Substitutions in a minibinder against a Capnocytophaga serine aminopeptidase S33 domain-containing protein

Target sequence: MKRILISLFLMTSIVANAKTEPIEIQGAVGKLRGVLTTPDNFNQKKIPVVIMFHGFTGNINEKINITIAETLAKEGIASVRFDFNGHGKSDGDFEKMSLDNELEDARRIVQYVEQLPFVSKIGIYGHSQGGLISILLSSELGKSKNQGSGNASSSSYHSR

Starting binder sequence: MIKKIVELIIKEKEKDLESDEELDEKIKKVADEFLKNYKDEDNQDTIVIKVYDVETKKFIGPPKIYRYDPETDEIYEIEYKKK

Here is the predicted structure of the unmutated complex.
């Protein structure tokens, strides 16, 4: 009996390292400071990006946030996280932080991520108060395409 | 906990787009019920995950809300259906 030897080309999985780079945008109160974490070798295609919203009194340098970002990168998923105003390295006074100005920070973070040249989908991970922000933001994102966007889109999904 | 969170994020990103009619209704229901209950519960262990398509600016599905139980190291979904 003749056996067919199937040579399985082991695609050597490149050990994907995450690249983390500082990023800065203008928020509601002042500068928001954060990081973009990307997989190595993603430049050839569009990939998903996860926005991470930290909780009340949190910051982007907590081990949980770093570990989530690095684990996402190993799965081919980029992430963006900023300290909200009055937290971590971002401008602002913690005592003057409010849900309204954090929601504005979140809007600007989403706008930043939408403009990245490699984004296919946006995931939003929100913890604690960051979860509340993400829910409030969900209602607004559903409505933003009705408000004078130059790229008119119907309320229906992208289907011919 | 961390690995479980990442697994949930990946799971939600793999879903297909829902129809517009069902999706809008689900988003509103989840948001309304979350907001109704937010102040009456300790939300320190609450995790919200959602995904949307950048080209259509539509969510893949409704937001998913989870709670982490530190005693069991388990994550469970909170459902807001009233029966």
């Amino acid at each position: 009996m003749k056996r067919i030897l199937i040579s399985l080309f082991l695609m050597t999985s490149i050990v994907a390292n995450a690249k983390t780079e500082p990023i800065e945008i203008q928020g509601a109160v002042g500068k928001l400071r954060g990081v973009l974490t990307t997989p190595d070798n993603f430049n050839q295609k569009k990939i998903p990006v996860v926005i991470m919203f930290h909780g009340f009194t949190g910051n982007i340098n907590e081990k949980i946030n770093i570990t989530i970002a690095e684990t996402l990168a190993k799965e081919g998923i980029a992430s963006v996280r900023f300290d909200f105003n009055g937290h971590g390295k971002s401008d602002g006074d913690f005592e003057k932080m409010s849900l309204d100005n954090e929601l504005e920070d979140a809007r600007r973070i989403v706008q930043y991520v939408e403009q990245l040249p490699f984004v296919s989908k946006i995931g939003i991970y929100g913890h604690s108060q960051g979860g509340l922000i993400s829910i409030l933001l969900s209602s607004e994102l559903g409505k933003s395409k009705n408000q004078g966007s130059g790229n008119a889109s119907s309320s229906s999904y992208h289907s011919r | 906990m961390i690995k479980k969170i990442v697994e949930l994020i990946i799971k939600e990103k793999e879903k297909d787009l829902e129809s517009d009619e069902e999706l809008d209704e689900k988003i509103k229901k989840v948001a309304d019920e979350f907001l109704k209950n937010y102040k009456d519960e300790d939300n320190q262990d609450t995790i919200v995950i959602k995904v949307y398509d950048v080209e259509t600016k539509k969510f893949i599905g409704p937001p998913k809300i989870y709670r982490y139980d530190p005693e069991t190291d388990e994550i469970y979904e909170i459902e807001y259906k009233k029966k």

All structures and outcomes below come from computed predictions of the interface, not from measurements.

1. If L17→E, Y38→H, Q44→N and V48→A are made in the starting binder, predicted binding is likely to be poorer. In the parent, V48 pairs its backbone with target G126 and rests against target G131 and I135, while Y38 contacts target L132. The smaller side chains may weaken this packing, but the design has no reliable pose and no substitution is isolated.

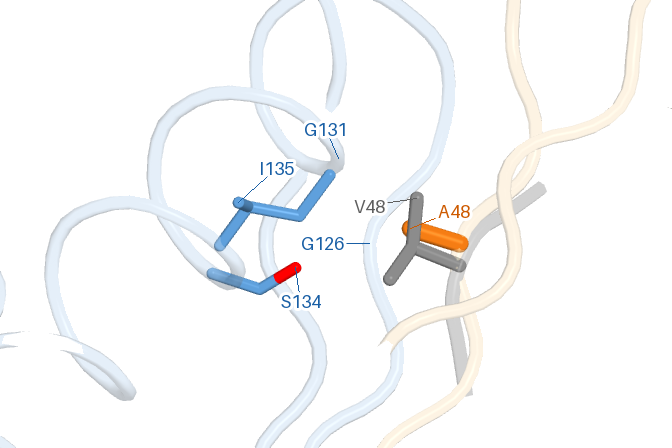
Binder V48→A beside target G126, G131, S134 and I135, with the old side chain gray, the new one orange and target residues blue. Here and below, any dashes link polar atoms that lie close in one sampled model; the text goes by what most predictions agree on, which may be fewer bonds.

2. T46→I versus the parent: weaker predicted binding. T46 forms a backbone hydrogen bond with target S128, and the variant cannot be placed confidently. Isoleucine could make the same bond, so the contacts leave the loss unexplained.

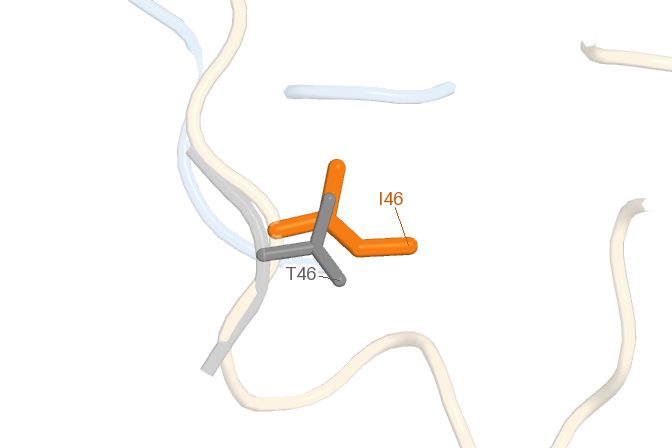
Binder T46→I, with no target residue close enough to draw.

3. For the A31→Y, F34→L, L35→Y and Q44→Y variant, modelled binding probably deteriorates. The parent's second helix sets F34 against target L132 and I135, and L35 against target L136. No dependable pose emerges; the new tyrosines may crowd the interface, or the F34 ring may be missed.

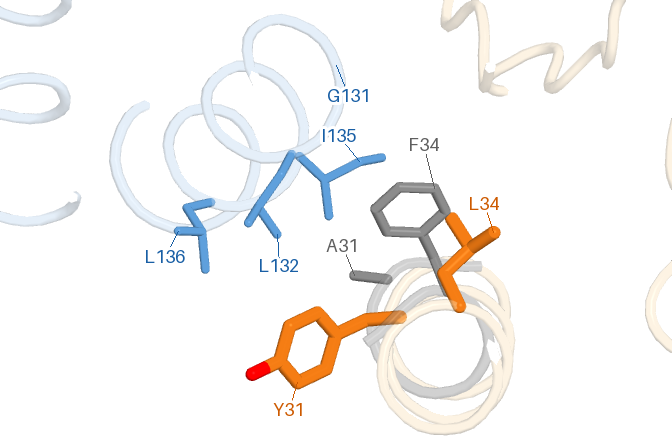
Binder F34→L and A31→Y, overlaid on the parent's pose, beside target G131, L132, I135 and L136.

4. Once L17→V, Y38→E and K50→L are made, the binder is predicted to grip the target more tightly than the parent does. L50 loses lysine's hydrogen bonds to target S134 and S138 but still contacts both and pairs with target I124. Avoiding partial burial of a charge may help, although this substitution is not isolated. E38 gives up contact with target L132, and position 17 makes no lasting contact in either design. This design becomes the parent.

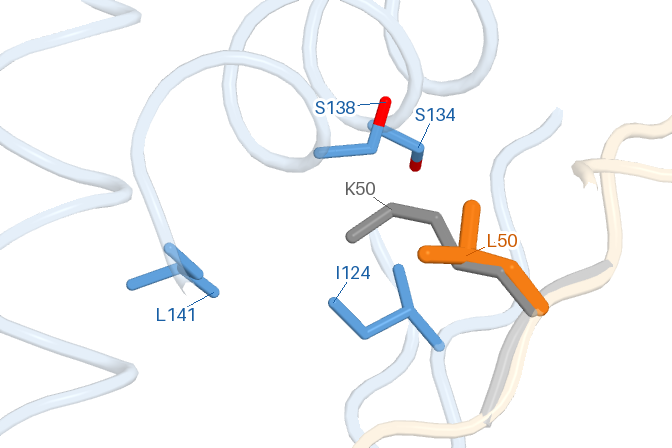
Binder K50→L beside target I124, S134, S138 and L141.

5. With V48→H, computed binding comes out far weaker than for the parent. V48 fits against target G131, S134 and I135 while its backbone pairs with target G126. The variant has no credible pose, suggesting that a larger, polar ring cannot occupy this space without disturbing the paired strands.

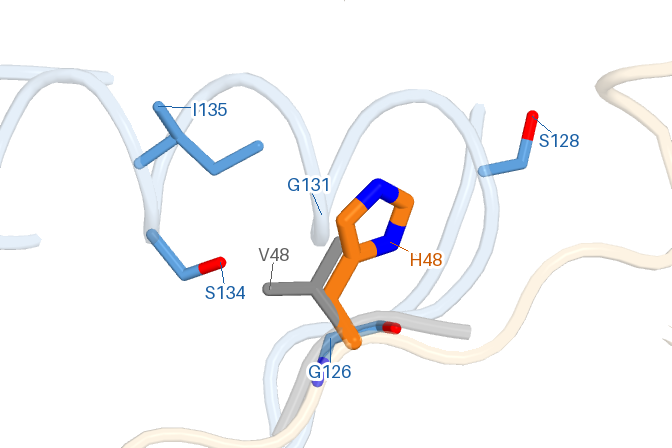
Binder V48→H beside target G126, S128, G131, S134 and I135.

6. If L35→V, V48→L, V51→L and K57→R are made, binding is expected to be poorer. L48 keeps its backbone pairing but loses target G131, V35 only grazes target L132, and L51 loses target K121. A new salt bridge from R57 to target E114 and added contacts from A31 and F34 apparently do not compensate.

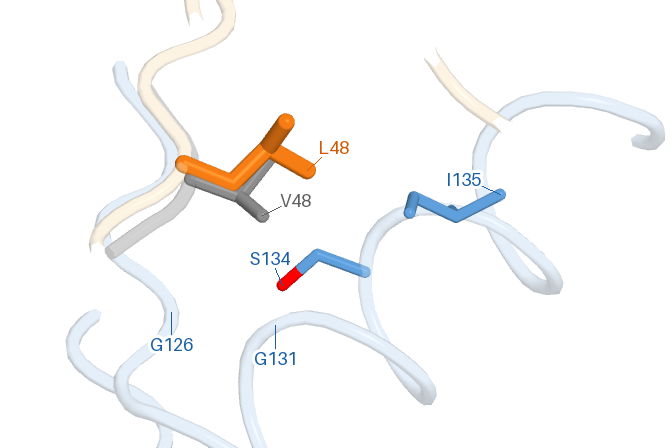
Binder V48→L beside target G126, G131, S134 and I135.

7. For the Q44→D, L50→G, F59→M and K83→N variant, predicted binding probably improves. G50 retains only the backbone pairing with target I124, and M59 preserves contact with target S138 and L141. D44 loses a hydrogen bond to target H127, and N83 has no stable contact. Binder V30, F34 and P63 gain contacts with target I135, G131 and S138, respectively, so reduced bulk may let the binder settle against this target helix. All four substitutions are carried forward.

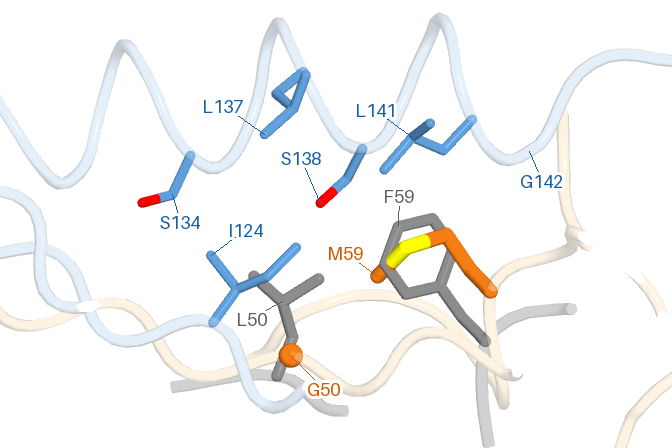
Binder L50→G and F59→M beside target I124, S134, S138, L141 and G142.

8. Once D24→Y, N37→K, I47→L and G50→D are made, the modelled grip is far looser than the parent's. In the parent, D24 contacts target K143, I47 lies against target Y125, and G50 pairs with target I124. Aspartate at 50 may force a charge into a confined space, but without a trustworthy pose the cause remains uncertain.

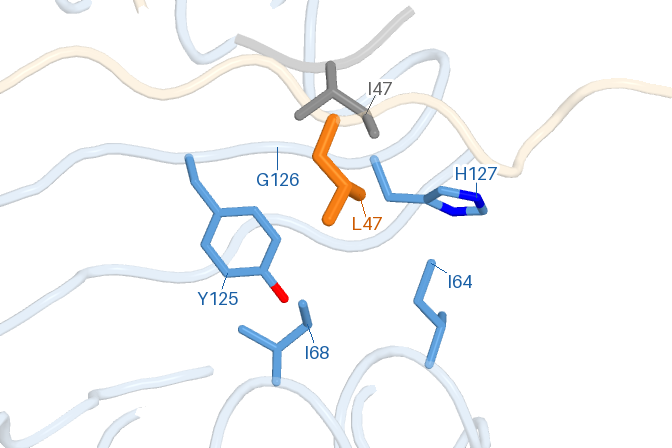
Binder I47→L beside target I64, I68, Y125, G126 and H127.

9. With K13→R, predicted binding comes out about equal to the parent's. Lysine touches target P48, whereas arginine finds no persistent partner, suggesting that this contact alone contributes little. The parent is retained.

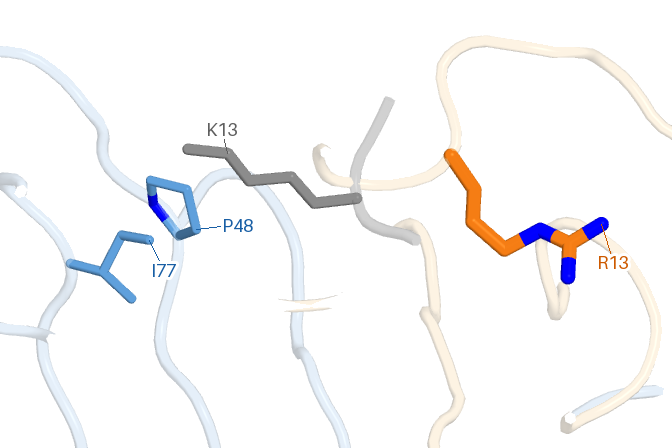
Binder K13→R beside target P48 and I77.

10. If K13→E is made, binding is expected to be better. E13 keeps the contact with target P48 and adds a backbone hydrogen bond to target K121, while binder V54 regains contact with target V119. A negative side chain plausibly suits the neighbourhood of that target lysine better than either positive one. This design becomes the parent.

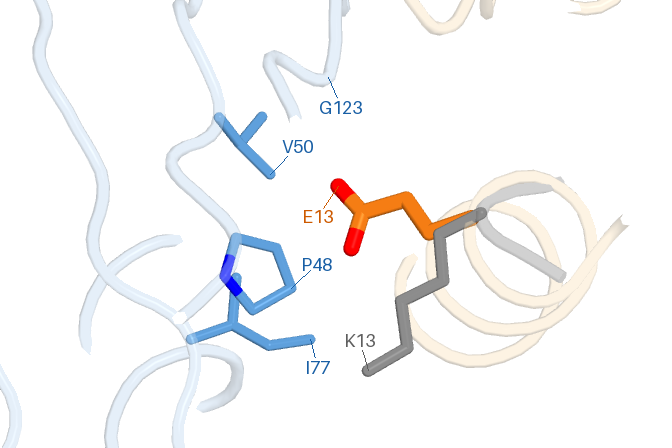
Binder K13→E beside target P48, V50, I77 and G123.

11. P62→N versus the parent: weaker computed binding. Neither residue contacts the target consistently, but binder I47, V54 and P63 lose contacts with target H127, V119 and I135, respectively, despite gains elsewhere. Proline may help indirectly by stiffening its loop.

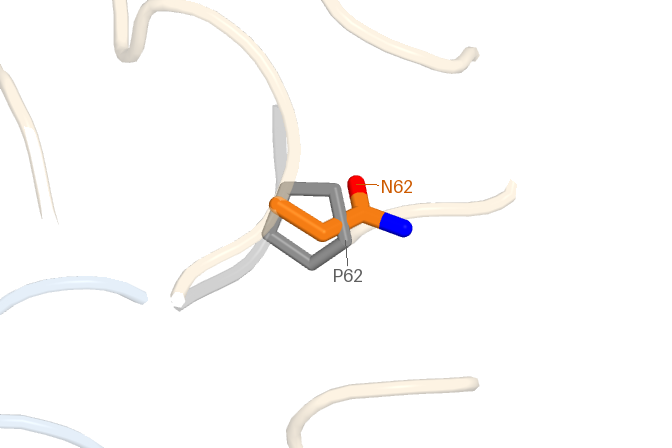
Binder P62→N, with no target residue close enough to draw.

12. For the F34→V variant, modelled binding probably deteriorates. Valine still touches target L132 and I135 but no longer reaches target G131, and binder I10, I47 and P63 also lose contacts. The larger ring appears to fill the space left open by the target glycine.

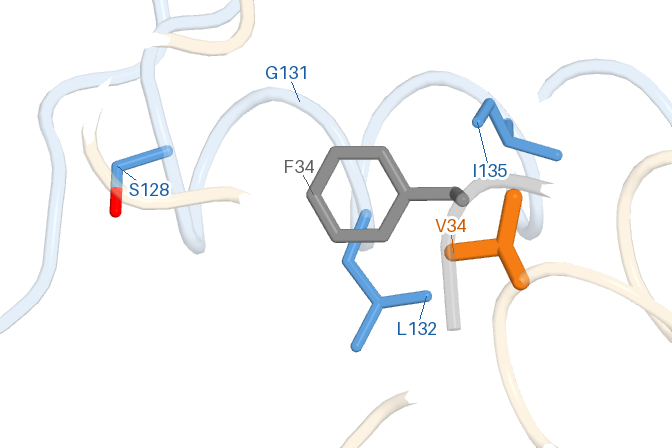
Binder F34→V beside target S128, G131, L132 and I135.

13. Once M59→F is made, the binder is predicted to hold the target more loosely than the parent does. Both residues contact target S138 and L141, but the restored phenylalanine exchanges target G142 for target I124, and binder V30 loses target I135. Flexible methionine may follow the helix surface better than a rigid ring.

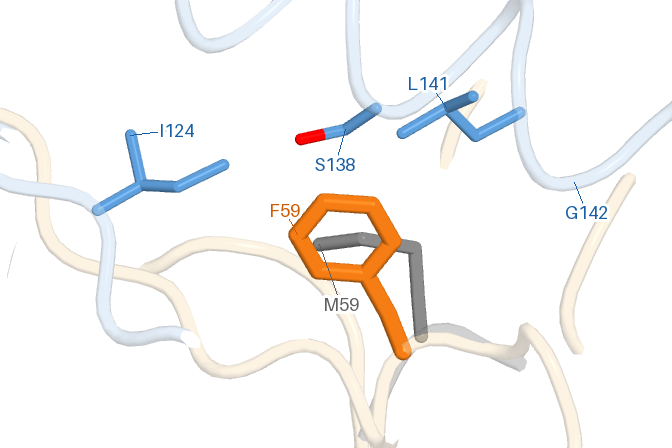
Binder M59→F beside target I124, S138, L141 and G142.

14. With E13→L, K15→E and Y52→D, computed binding comes out far weaker than for the parent. Y52 hydrogen-bonds to target E114 and lies against target I122. D52 keeps the backbone pairing but loses these interactions and brings a like charge near target E114, which may outweigh its new salt bridge to target K145. E15 also loses a backbone hydrogen bond to target K121, whereas L13 keeps its own.

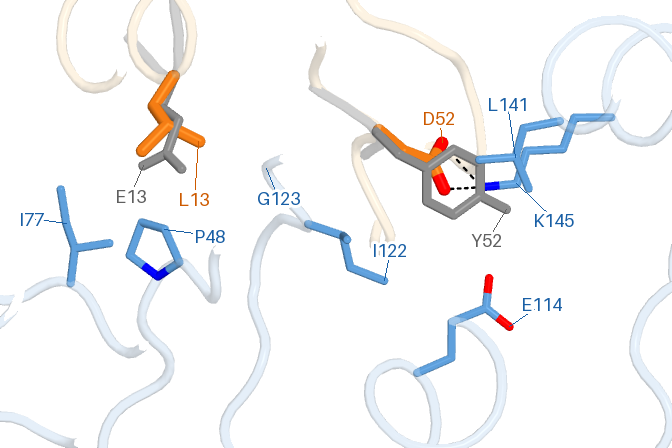
Binder Y52→D and E13→L beside target P48, I77, E114, I122 and K145.

15. If K82→L is made, predicted binding is likely to be better. Neither residue at this position near the binder's C-terminus makes a lasting target contact, so the contacts do not explain the gain. The substitution is carried forward.

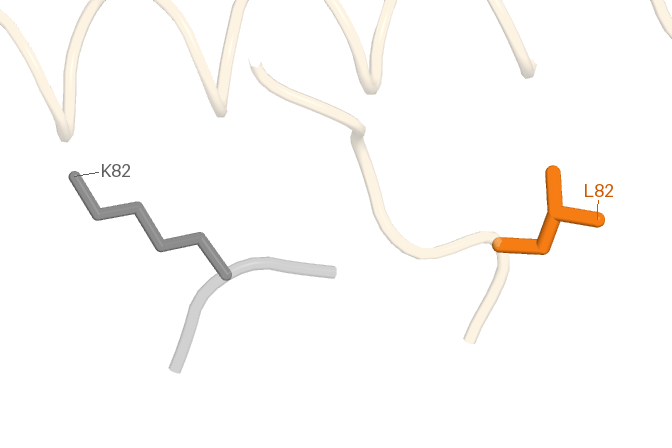
Binder K82→L, with the parent overlaid on the new pose and no target residue close enough to draw.

16. I5→A, D16→N, F34→L and K39→R versus the parent: far weaker predicted binding. A5 loses isoleucine's contacts with target I68 and Y125, and L34 loses the ring's contacts with target G131, L132 and I135. Positions 16 and 39 have no stable contacts before or after, so the loss of hydrophobic anchors on both helices is the likely cause.

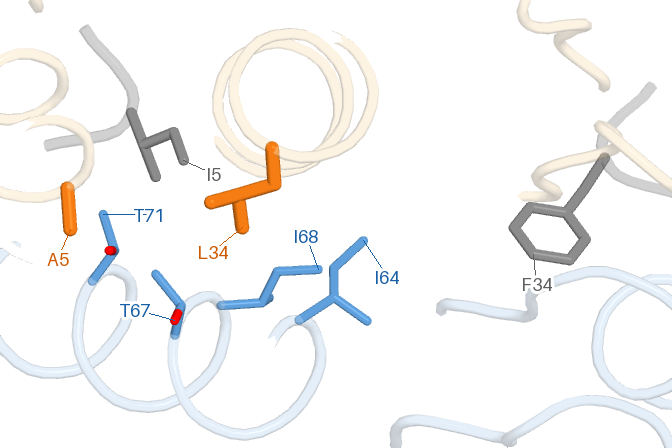
Binder F34→L and I5→A, with the parent overlaid on the new pose and target I64, T67, I68 and T71 drawn.

Design 15 is the best overall, with a confidently modelled interface and far better predicted binding than the starting binder. It carries K13→E, L17→V, Y38→E, Q44→D, K50→G, F59→M, K82→L and K83→N.

Final binder sequence: MIKKIVELIIKEEEKDVESDEELDEKIKKVADEFLKNEKDEDNDDTIVIGVYDVETKKMIGPPKIYRYDPETDEIYEIEYKLN

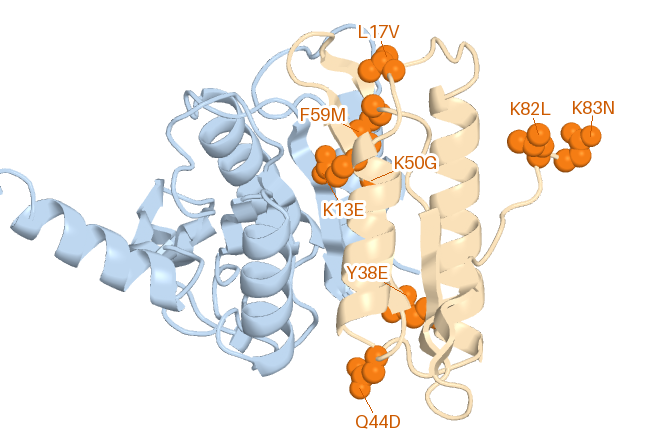
The final complex, with the target pale blue, the binder pale orange and side chains that differ from the start shown as orange spheres.

The predictions favor a binder strand whose T46, V48, G50 and Y52 pair through their backbones with target S128, G126, I124 and I122, respectively. Threonine is preferred to isoleucine at 46, and compact valine to histidine at 48. Designs with several substitutions suggest a small, uncharged residue at 50 and a tyrosine at 52 that can hydrogen-bond to target E114.

Hydrophobic contacts flank this strand. On one side, binder I2, I5, V6 and I9 cover the target surface around I68, L72 and Y125. On the other, the predictions favor aromatic F34 against target G131, L132 and I135, and flexible M59 against target S138, L141 and G142. They also favor glutamate at binder position 13, near target K121, and proline at 62. They argue against added bulk at 48, smaller side chains at 34 and, less directly, alanine at 5 or aspartate at 50 or 52.